User: The target is a DUF86 domain-containing protein from Flavobacteriales.

Target sequence: MEIDKNLFRLEHIAENIERIENLIKILHSFDNFERKWIESEAMIQCFEIIGEAANHISEDLKGKYPEVAWNEIRGMRNYISHEYFGLQLDSLWDAAINDIPILKKQILKIKSDLTTKS

Starting nanobody, numbered sequentially: EVQLVESGGGLVQAGGFLRLSCELRGSTSRIRGMAWFRQAPGKEREFVAGMGLYPYYAEFVKGRFTISRDNAKSTVYLQMSSLKPEDTAIYFCARAKLSLYLRRPENIDYWGRGTQVTVSS

Structure prediction before any mutation:
Amino acid sequence: MEIDKNLFRLEHIAENIERIENLIKILHSFDNFERKWIESEAMIQCFEIIGEAANHISEDLKGKYPEVAWNEIRGMRNYISHEYFGLQLDSLWDAAINDIPILKKQILKIKSDLTTKS
Amino acid sequence: EVQLVESGGGLVQAGGFLRLSCELRGSTSRIRGMAWFRQAPGKEREFVAGMGLYPYYAEFVKGRFTISRDNAKSTVYLQMSSLKPEDTAIYFCARAKLSLYLRRPENIDYWGRGTQVTVSS
């Protein structure tokens, strides 16, 4: 039960990481990200969904993978939800380019560990 | 070549305030992945505040310090208020490539030289 819920949340994170990667390909640059409101709203939503899914992962699992920035990812969702107009798009774009690839590797590792027992 | 230049440290009485500045030199891009750490004698550097995807703070300084940035000046600020003698330390500006990992000193790419903050009782 708890493993199934964690896997569900990890799948949501991975799906939205892939959506961010696709959006980067479409946008090519920060200048386009800032100007193209449909695509920028889509990327913001992907980050929010990643943060929400990460927030609902069990504390036991988070404790096993302390290298993942769990608290910072949860804070990201909270910031987007409450401080939307203070959101700095250059910081979001930089996270998409630099942080998301690392998170992807971490999330895929956790998924693999949960589905590979012995 | 990236360089971080801190300023604004000094001696202040308890309950006072200081504003630290960190200018990022050698970069033409927007400020990202910037943080403040501090180190008291004989102790490890510890995270104080970061400006990554959003501003966040170490638990011990939340409510007293505010981090902000000015992209036009390539500068990050730490506004410190309600200072305590326990805040006495060398304050270091730091930059990391990974904005989500600013709390971890091992992920810092560049360190400033530090600025001394001394809070007298």

Reply: All structures here are computed models, and the binding outcomes are predictions drawn from them rather than measurements.

User: The first design combines Tyr54Leu, Ser99Leu and Tyr101Phe. Tyr54 lies against the target's Gly75, Met76 and Tyr79 and hydrogen-bonds to the Glu72 backbone. Ser99's backbone bonds to target Asp99, while Tyr101 touches target Ala69 and bonds to Gln106. Would this mature affinity?

Reply: No, it erodes predicted affinity, so the starting nanobody remains the reference, our best design so far. Leu54 reaches only Tyr79, and Phe101 lacks the hydroxyl for Gln106. These losses may outweigh Leu99's added contact with target Ser91, Asp94 and Ala95.

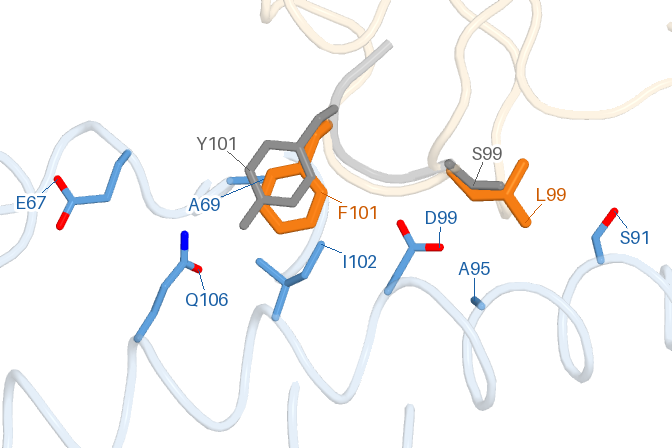
Tyr101Phe and Ser99Leu near target Ala69, Asp99 and Gln106, with old side chains gray, new ones orange and target residues blue. Each close-up shows one of several predicted models, with close polar atoms joined by dashes; the description keeps to bonds found in a majority of the models.

User: Is there any binding benefit from Tyr54Lys with Arg103Ala? Tyr54 is in CDR2, and Arg103 in CDR3 just grazes the target's Glu72.

Reply: None. The pair is a large predicted liability, with no reliable binding arrangement. Charged, flexible lysine probably substitutes poorly for a ring against Met76 and Tyr79, though Arg103Ala may also contribute.

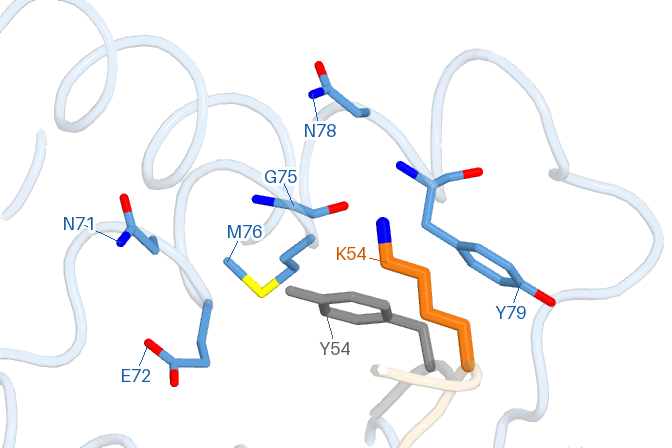
Tyr54Lys, laid onto the reference pose, near target Gly75, Met76 and Tyr79.

User: Gly52's backbone bonds to the target's Ser91. Leu100 touches target Glu72 and Asp99, bonding to the latter through its backbone. Is binding preserved, improved or reduced following Gly52Asp and Leu100Asn?

Reply: Greatly reduced in the prediction, which settles on no convincing complex. Asp52 could crowd a close backbone contact and add negative charge to an acidic region, while Asn100 sacrifices hydrophobic surface.

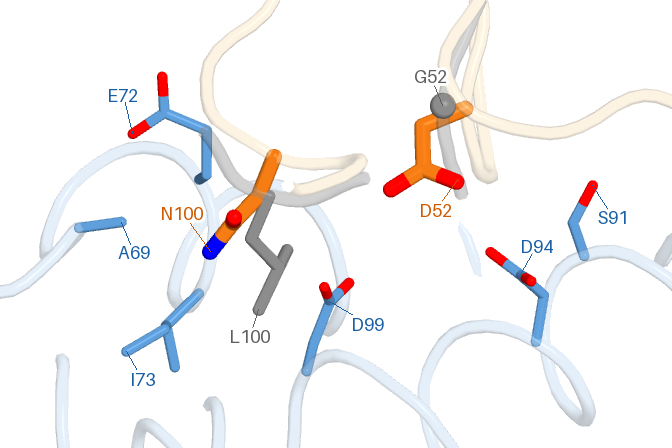
Leu100Asn and Gly52Asp near target Glu72, Ser91, Asp94 and Asp99.

User: Would Leu100Asn with Lys97Thr mature affinity? Lys97 only brushes the target's Asn98.

Reply: No, predicted affinity falls sharply, and the binder's placement is uncertain. Leu100Asn is the common suspect in these two designs, although it is not tested alone.

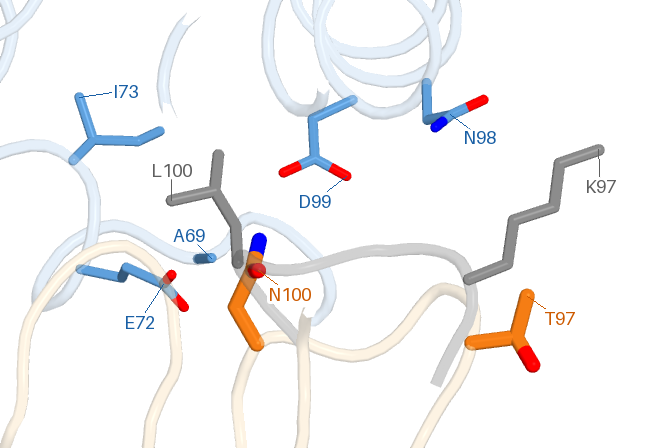
Leu100Asn and Lys97Thr near target Glu72, Asn98 and Asp99.

User: Any benefit from Tyr54Trp and Leu100Ile, which keep an aromatic by the target's Met76 and a hydrophobic residue by its Asp99?

Reply: None, they are a predicted liability. Trp54 retains tyrosine's contacts, and Ile100 trades target Glu72 for Ala95. Binder Asn71 loses its bond to target Asp90, but other contacts form, so the decline has no clear explanation.

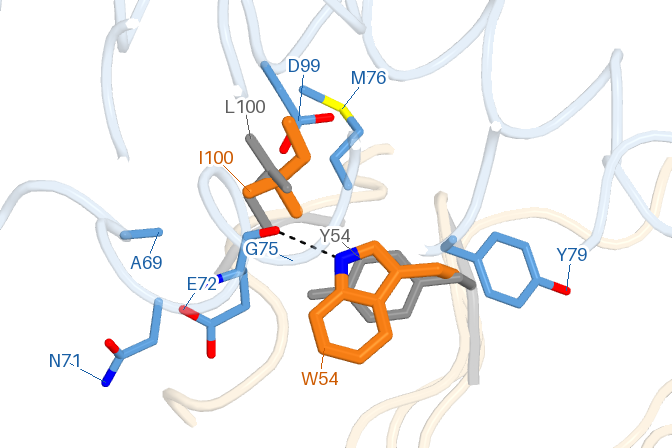
Tyr54Trp and Leu100Ile near target Glu72, Met76, Tyr79 and Asp99.

User: In CDR1, Arg30 rests on the target's Phe30 and Asp90, and Arg32 forms a salt bridge with its Asp94. Is binding preserved, improved or reduced following Arg30Thr and Arg32Thr?

Reply: Improved, according to the model, and this becomes the reference. Both threonines hydrogen-bond to Asp94, and Thr32 fits against target Asp90 and Ser91. Short polar side chains may satisfy this acidic patch with less loss of flexibility than arginines incur.

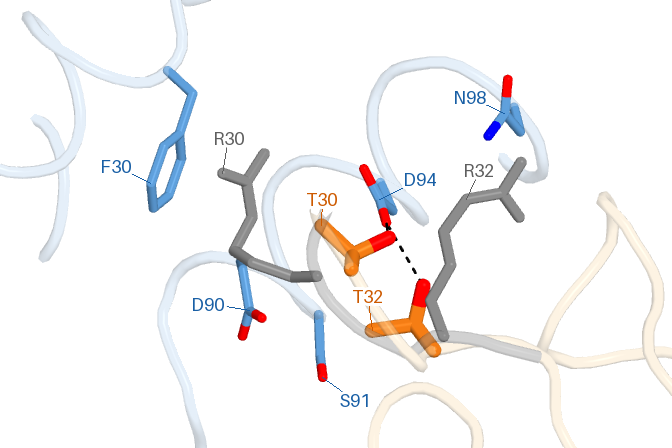
Arg32Thr and Arg30Thr near target Phe30, Asp90, Ser91 and Asp94.

User: Would Pro55Val, Leu98Arg and Tyr101Ala mature affinity? Pro55 touches the target's Tyr79, Leu98 its Asn98 and Ile102, and Tyr101 its Val68, Ala69 and Gln106.

Reply: No, they severely erode predicted affinity. Val55 makes no lasting contact, Arg98 keeps only Ile102, and Ala101 hardly reaches Ala69. Thinner packing at all three sites is the likely cause.

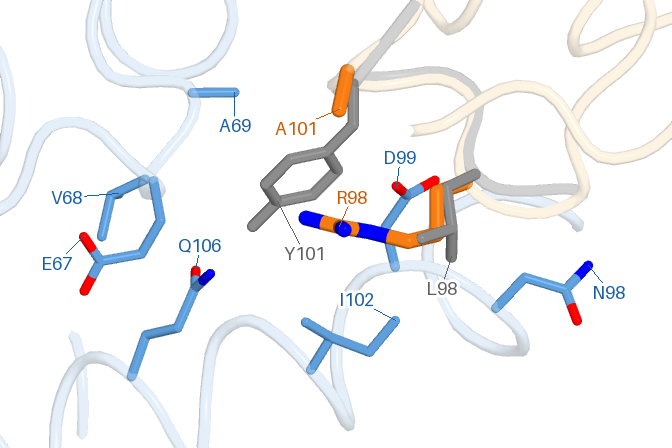
Tyr101Ala and Leu98Arg near target Ala69, Asn98, Ile102 and Gln106.

User: Any benefit from Thr30Gly and Leu53Ile? Thr30 bonds to the target's Asp94, and Leu53 sits against its Met76, Ser91 and Leu92.

Reply: Yes, a predicted benefit, and both are carried forward. Ile53 meets target Phe47, Leu92 and Ala95, a hydrophobic patch that may suit its branching. Gly30 has no persistent contact, so Thr30's bond appears dispensable.

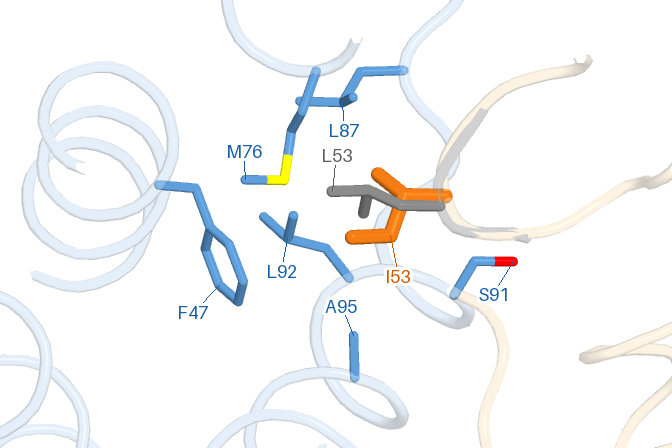
Leu53Ile among target Phe47, Met76, Leu92 and Ala95.

User: Tyr54 still covers the target's Glu72, Gly75, Met76 and Tyr79, and Tyr101 touches its Val68 and Ala69 and bonds to Gln106. Is binding preserved, improved or reduced following Tyr54Lys and Tyr101Ile?

Reply: Predicted binding is greatly reduced, and no dependable complex emerges. Removing both rings probably costs broad packing surfaces along with their hydrogen bonds.

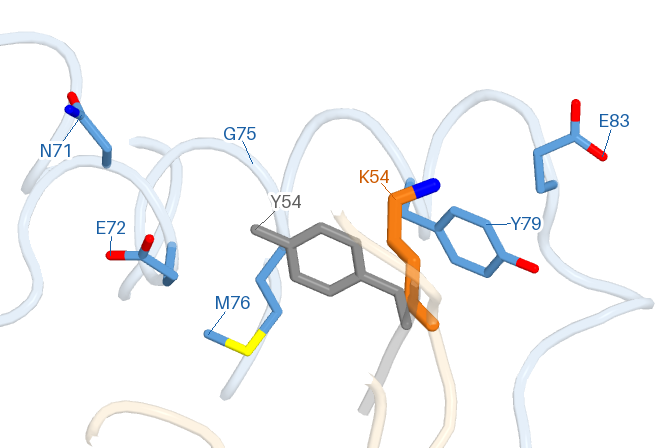
Tyr54Lys, laid onto the reference pose, near target Glu72, Met76 and Tyr79.

User: Would Leu98Tyr with Arg103Glu mature affinity? Leu98 contacts the target's Asn98, Asp99 and Ile102, and Arg103 now forms a salt bridge with its Glu72.

Reply: No, predicted affinity drops steeply. Tyr98 keeps the same partners, but Glu103 puts a negative charge beside Glu72. Swapping attraction for repulsion seems the likelier cause.

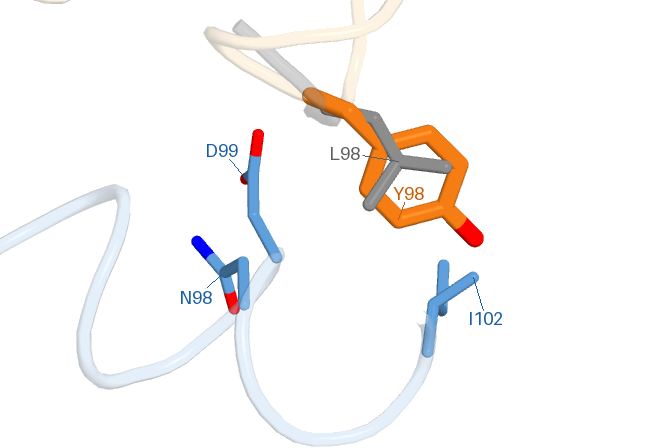
Leu98Tyr near target Asn98, Asp99 and Ile102.

User: Any benefit from Tyr54Phe and Leu98Glu, at those same contacts with the target's Glu72 and Asp99?

Reply: None. They are a major predicted liability, leaving the binding arrangement unresolved. Phe54 lacks the hydroxyl that bonds to the Glu72 backbone, and Glu98 could be repelled by Asp99. Either might be responsible.

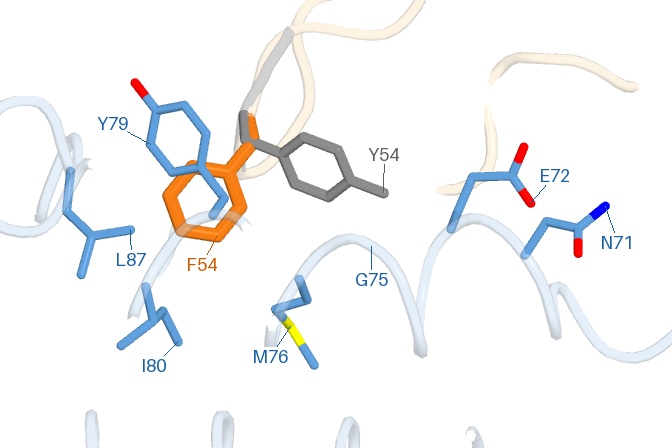
Tyr54Phe, laid onto the reference pose, near target Glu72, Met76 and Tyr79.

User: Is binding preserved, improved or reduced following Ile53Gln, at the patch formed by the target's Phe47, Leu92 and Ala95?

Reply: Roughly preserved in the prediction, and the reference stays. However, the nanobody docks differently, with Gln53's backbone bonding to target Asn98. This therefore does not show that the hydrophobic patch accepts glutamine.

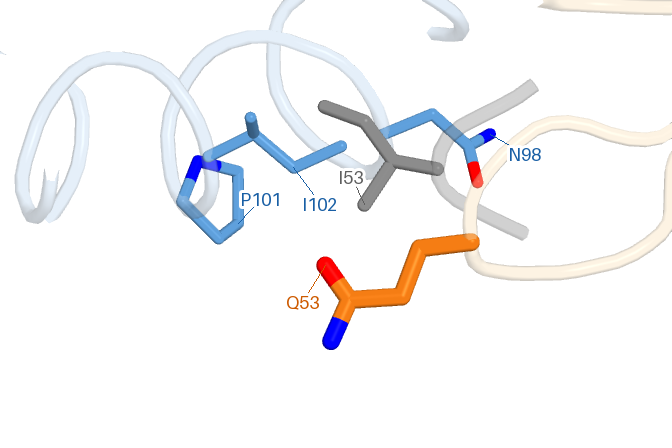
Ile53Gln near target Asn98, Pro101 and Ile102, with the old binder laid onto the new pose.

User: Would Arg104Ile mature affinity? Arg104 bonds to the backbone of the target's Pro66 and Glu67.

Reply: No, predicted affinity stays flat, so Arg104 is kept. Ile104 has no sustained contact with the target, suggesting that these loop bonds add little or that small shifts elsewhere compensate.

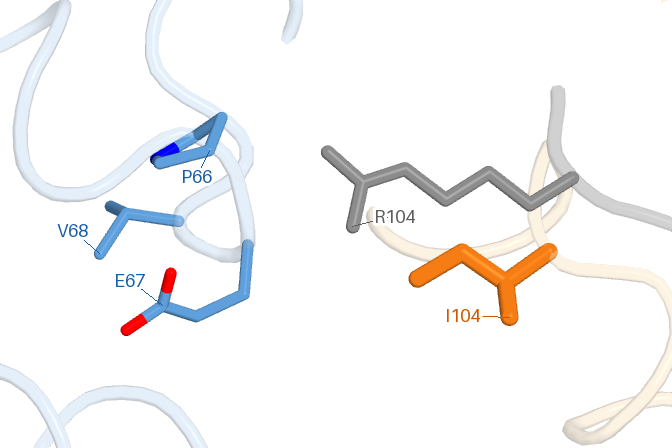
Arg104Ile near target Pro66, Glu67 and Val68.

User: Any benefit from Thr32Gly and Lys97Val? Thr32 touches the target's Asp90 and Ser91 and bonds to Asp94, while Lys97 leans on its Asn98.

Reply: None, they are a predicted liability. The binder repositions, with Gly32 disengaged and Val97 against target Glu72. The original side chains may help hold its orientation.

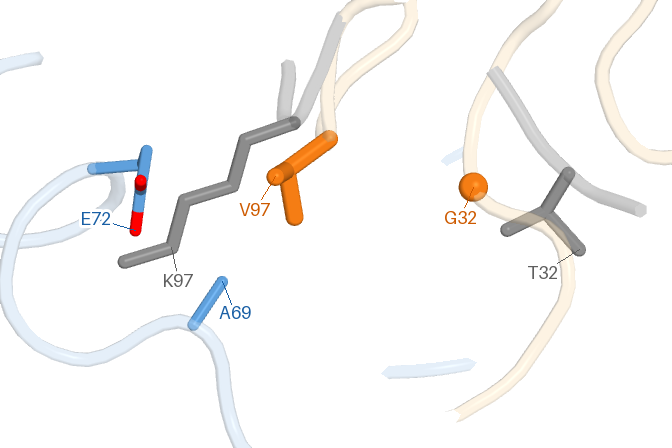
Thr32Gly and Lys97Val with target Ala69 and Glu72, the old binder laid onto the new pose.

User: Is binding preserved, improved or reduced following Arg103Asp alone, at the salt bridge with the target's Glu72?

Reply: Greatly reduced in the model, with no trustworthy placement. This single replacement supports the inference from Arg103Glu that an acid is poorly tolerated beside Glu72.

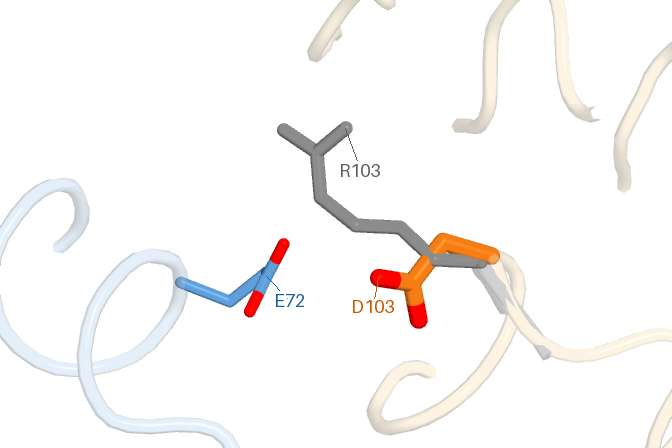
Arg103Asp, laid onto the reference pose, near target Glu72.

User: Would Gly33Ala mature affinity? Gly33, in CDR1, has no regular contact with the target.

Reply: Yes, it raises predicted affinity and joins the reference. Ala33 makes no steady contact either, but binder Thr32, Ile53 and Tyr54 gain backbone-involving hydrogen bonds with target Ser91, Gln88 and Met76, respectively. Alanine may stiffen CDR1 and help position the nearby loop.

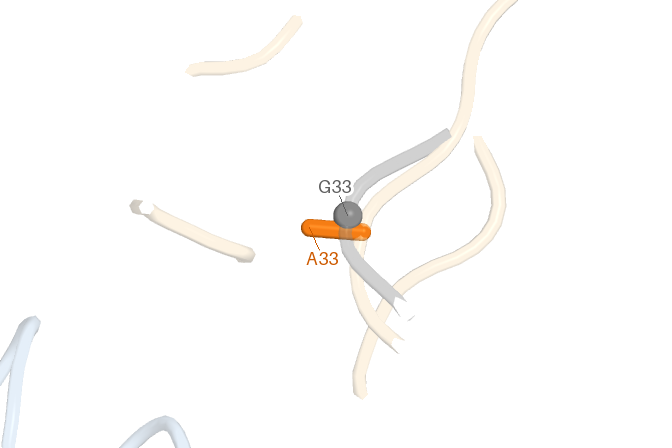
Gly33Ala, with no target residue close enough to be drawn.

User: Any benefit from Gly30Arg, Tyr56Gln and Lys97Arg? Gly30 has no lasting contact, Tyr56 touches the target's Glu72, and Lys97 its Asn98.

Reply: Yes, a predicted benefit, making this the reference. Arg30 returns to target Phe30 and Asp90 and forms a salt bridge with Asp94, Arg97 adds a hydrogen bond to Asn98, and Gln56 only skims Glu72. The new polar contacts may outweigh the loss of Arg103's salt bridge, though no replacement can be credited alone.

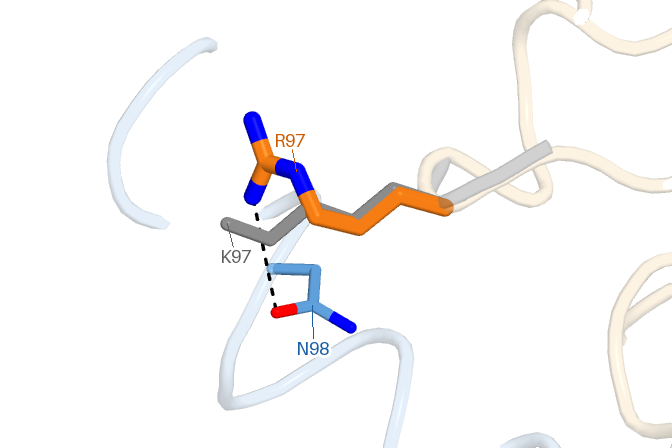
Lys97Arg beside target Asn98.

User: Is binding preserved, improved or reduced following Thr32Ile, Arg97Phe and Leu100Val? These residues currently bond to the target's Ser91 and Asp94, its Asn98, and its Asp99, respectively.

Reply: Predicted binding is greatly reduced. The nanobody shifts: Ile32 disengages, Phe97 meets target Glu72, and Val100 lies among target Met76, Tyr79, Ser91 and Ala95. The added packing apparently cannot make up for the lost side-chain hydrogen bonds.

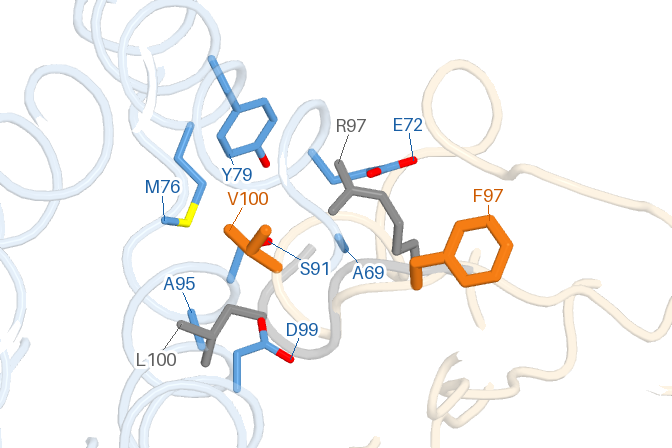
Leu100Val and Arg97Phe near target Glu72, Met76 and Asp99, with the old binder laid onto the new pose.

User: Would Leu100Asn, Tyr101Lys and Arg104Lys mature affinity? Leu100 touches the target's Glu72 and Asp99, Tyr101 bonds to its Glu67, Ala69 and Gln106, and Arg104 to its Pro66.

Reply: No, predicted affinity erodes sharply, with no credible docking. Since Arg104Ile is tolerated, losing the leucine and tyrosine surfaces is the more plausible cause.

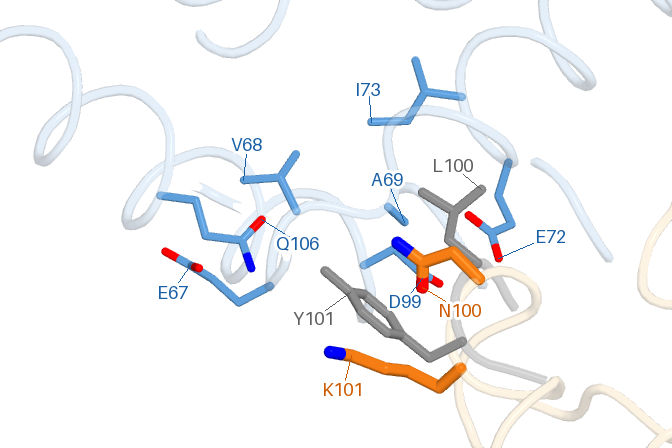
Tyr101Lys and Leu100Asn, laid onto the reference pose, near target Ala69, Glu72, Asp99 and Gln106.

User: Which design is best overall, and what does this target want?

Reply: The best carries Arg32Thr, Gly33Ala, Leu53Ile, Tyr56Gln and Lys97Arg, with Arg30 restored. It is predicted to bind far better than the start, through a confidently modeled interface.

Final sequence: EVQLVESGGGLVQAGGFLRLSCELRGSTSRITAMAWFRQAPGKEREFVAGMGIYPQYAEFVKGRFTISRDNAKSTVYLQMSSLKPEDTAIYFCARARLSLYLRRPENIDYWGRGTQVTVSS

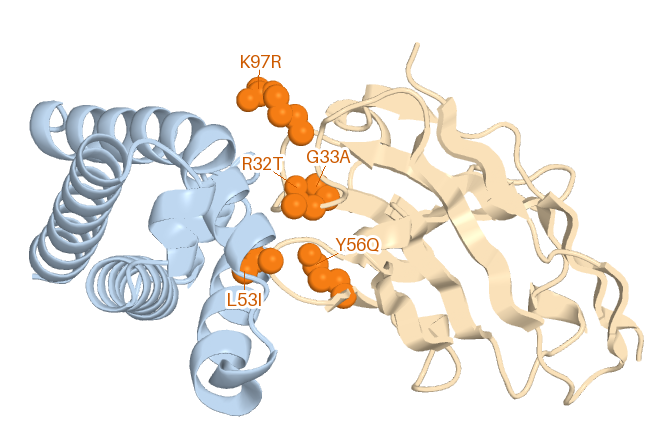
The final complex, with the target pale blue, the binder pale orange and side chains that differ from the start as orange spheres.

The predictions favor hydrophobic packing bordered by hydrogen-bond donors. In CDR2, that means Gly52 close to target Ser91, Ile53 against target Met76, Leu92 and Ala95, and Tyr54 and Pro55 by target Tyr79. In CDR3, they favor Leu98 and Leu100 around target Asp99, which also bonds to the backbone of binder residues 99 and 100, and Tyr101 reaching target Ala69 and Gln106.

On the polar side, they favor small, hydroxyl-bearing Thr32 at target Ser91 and Asp94, Ala33 next to it, and a long donor such as Arg97 at target Asn98. Framework Arg69 and Asn71 also engage target Asp90, though neither is varied. Binder positions 30 and 104 appear more forgiving.

The clearest thing to avoid is an acid at binder position 103, beside target Glu72. The predictions also disfavor acids at 52 and 98 and every design replacing Tyr54, Leu100 or Tyr101, although that evidence comes from combined replacements.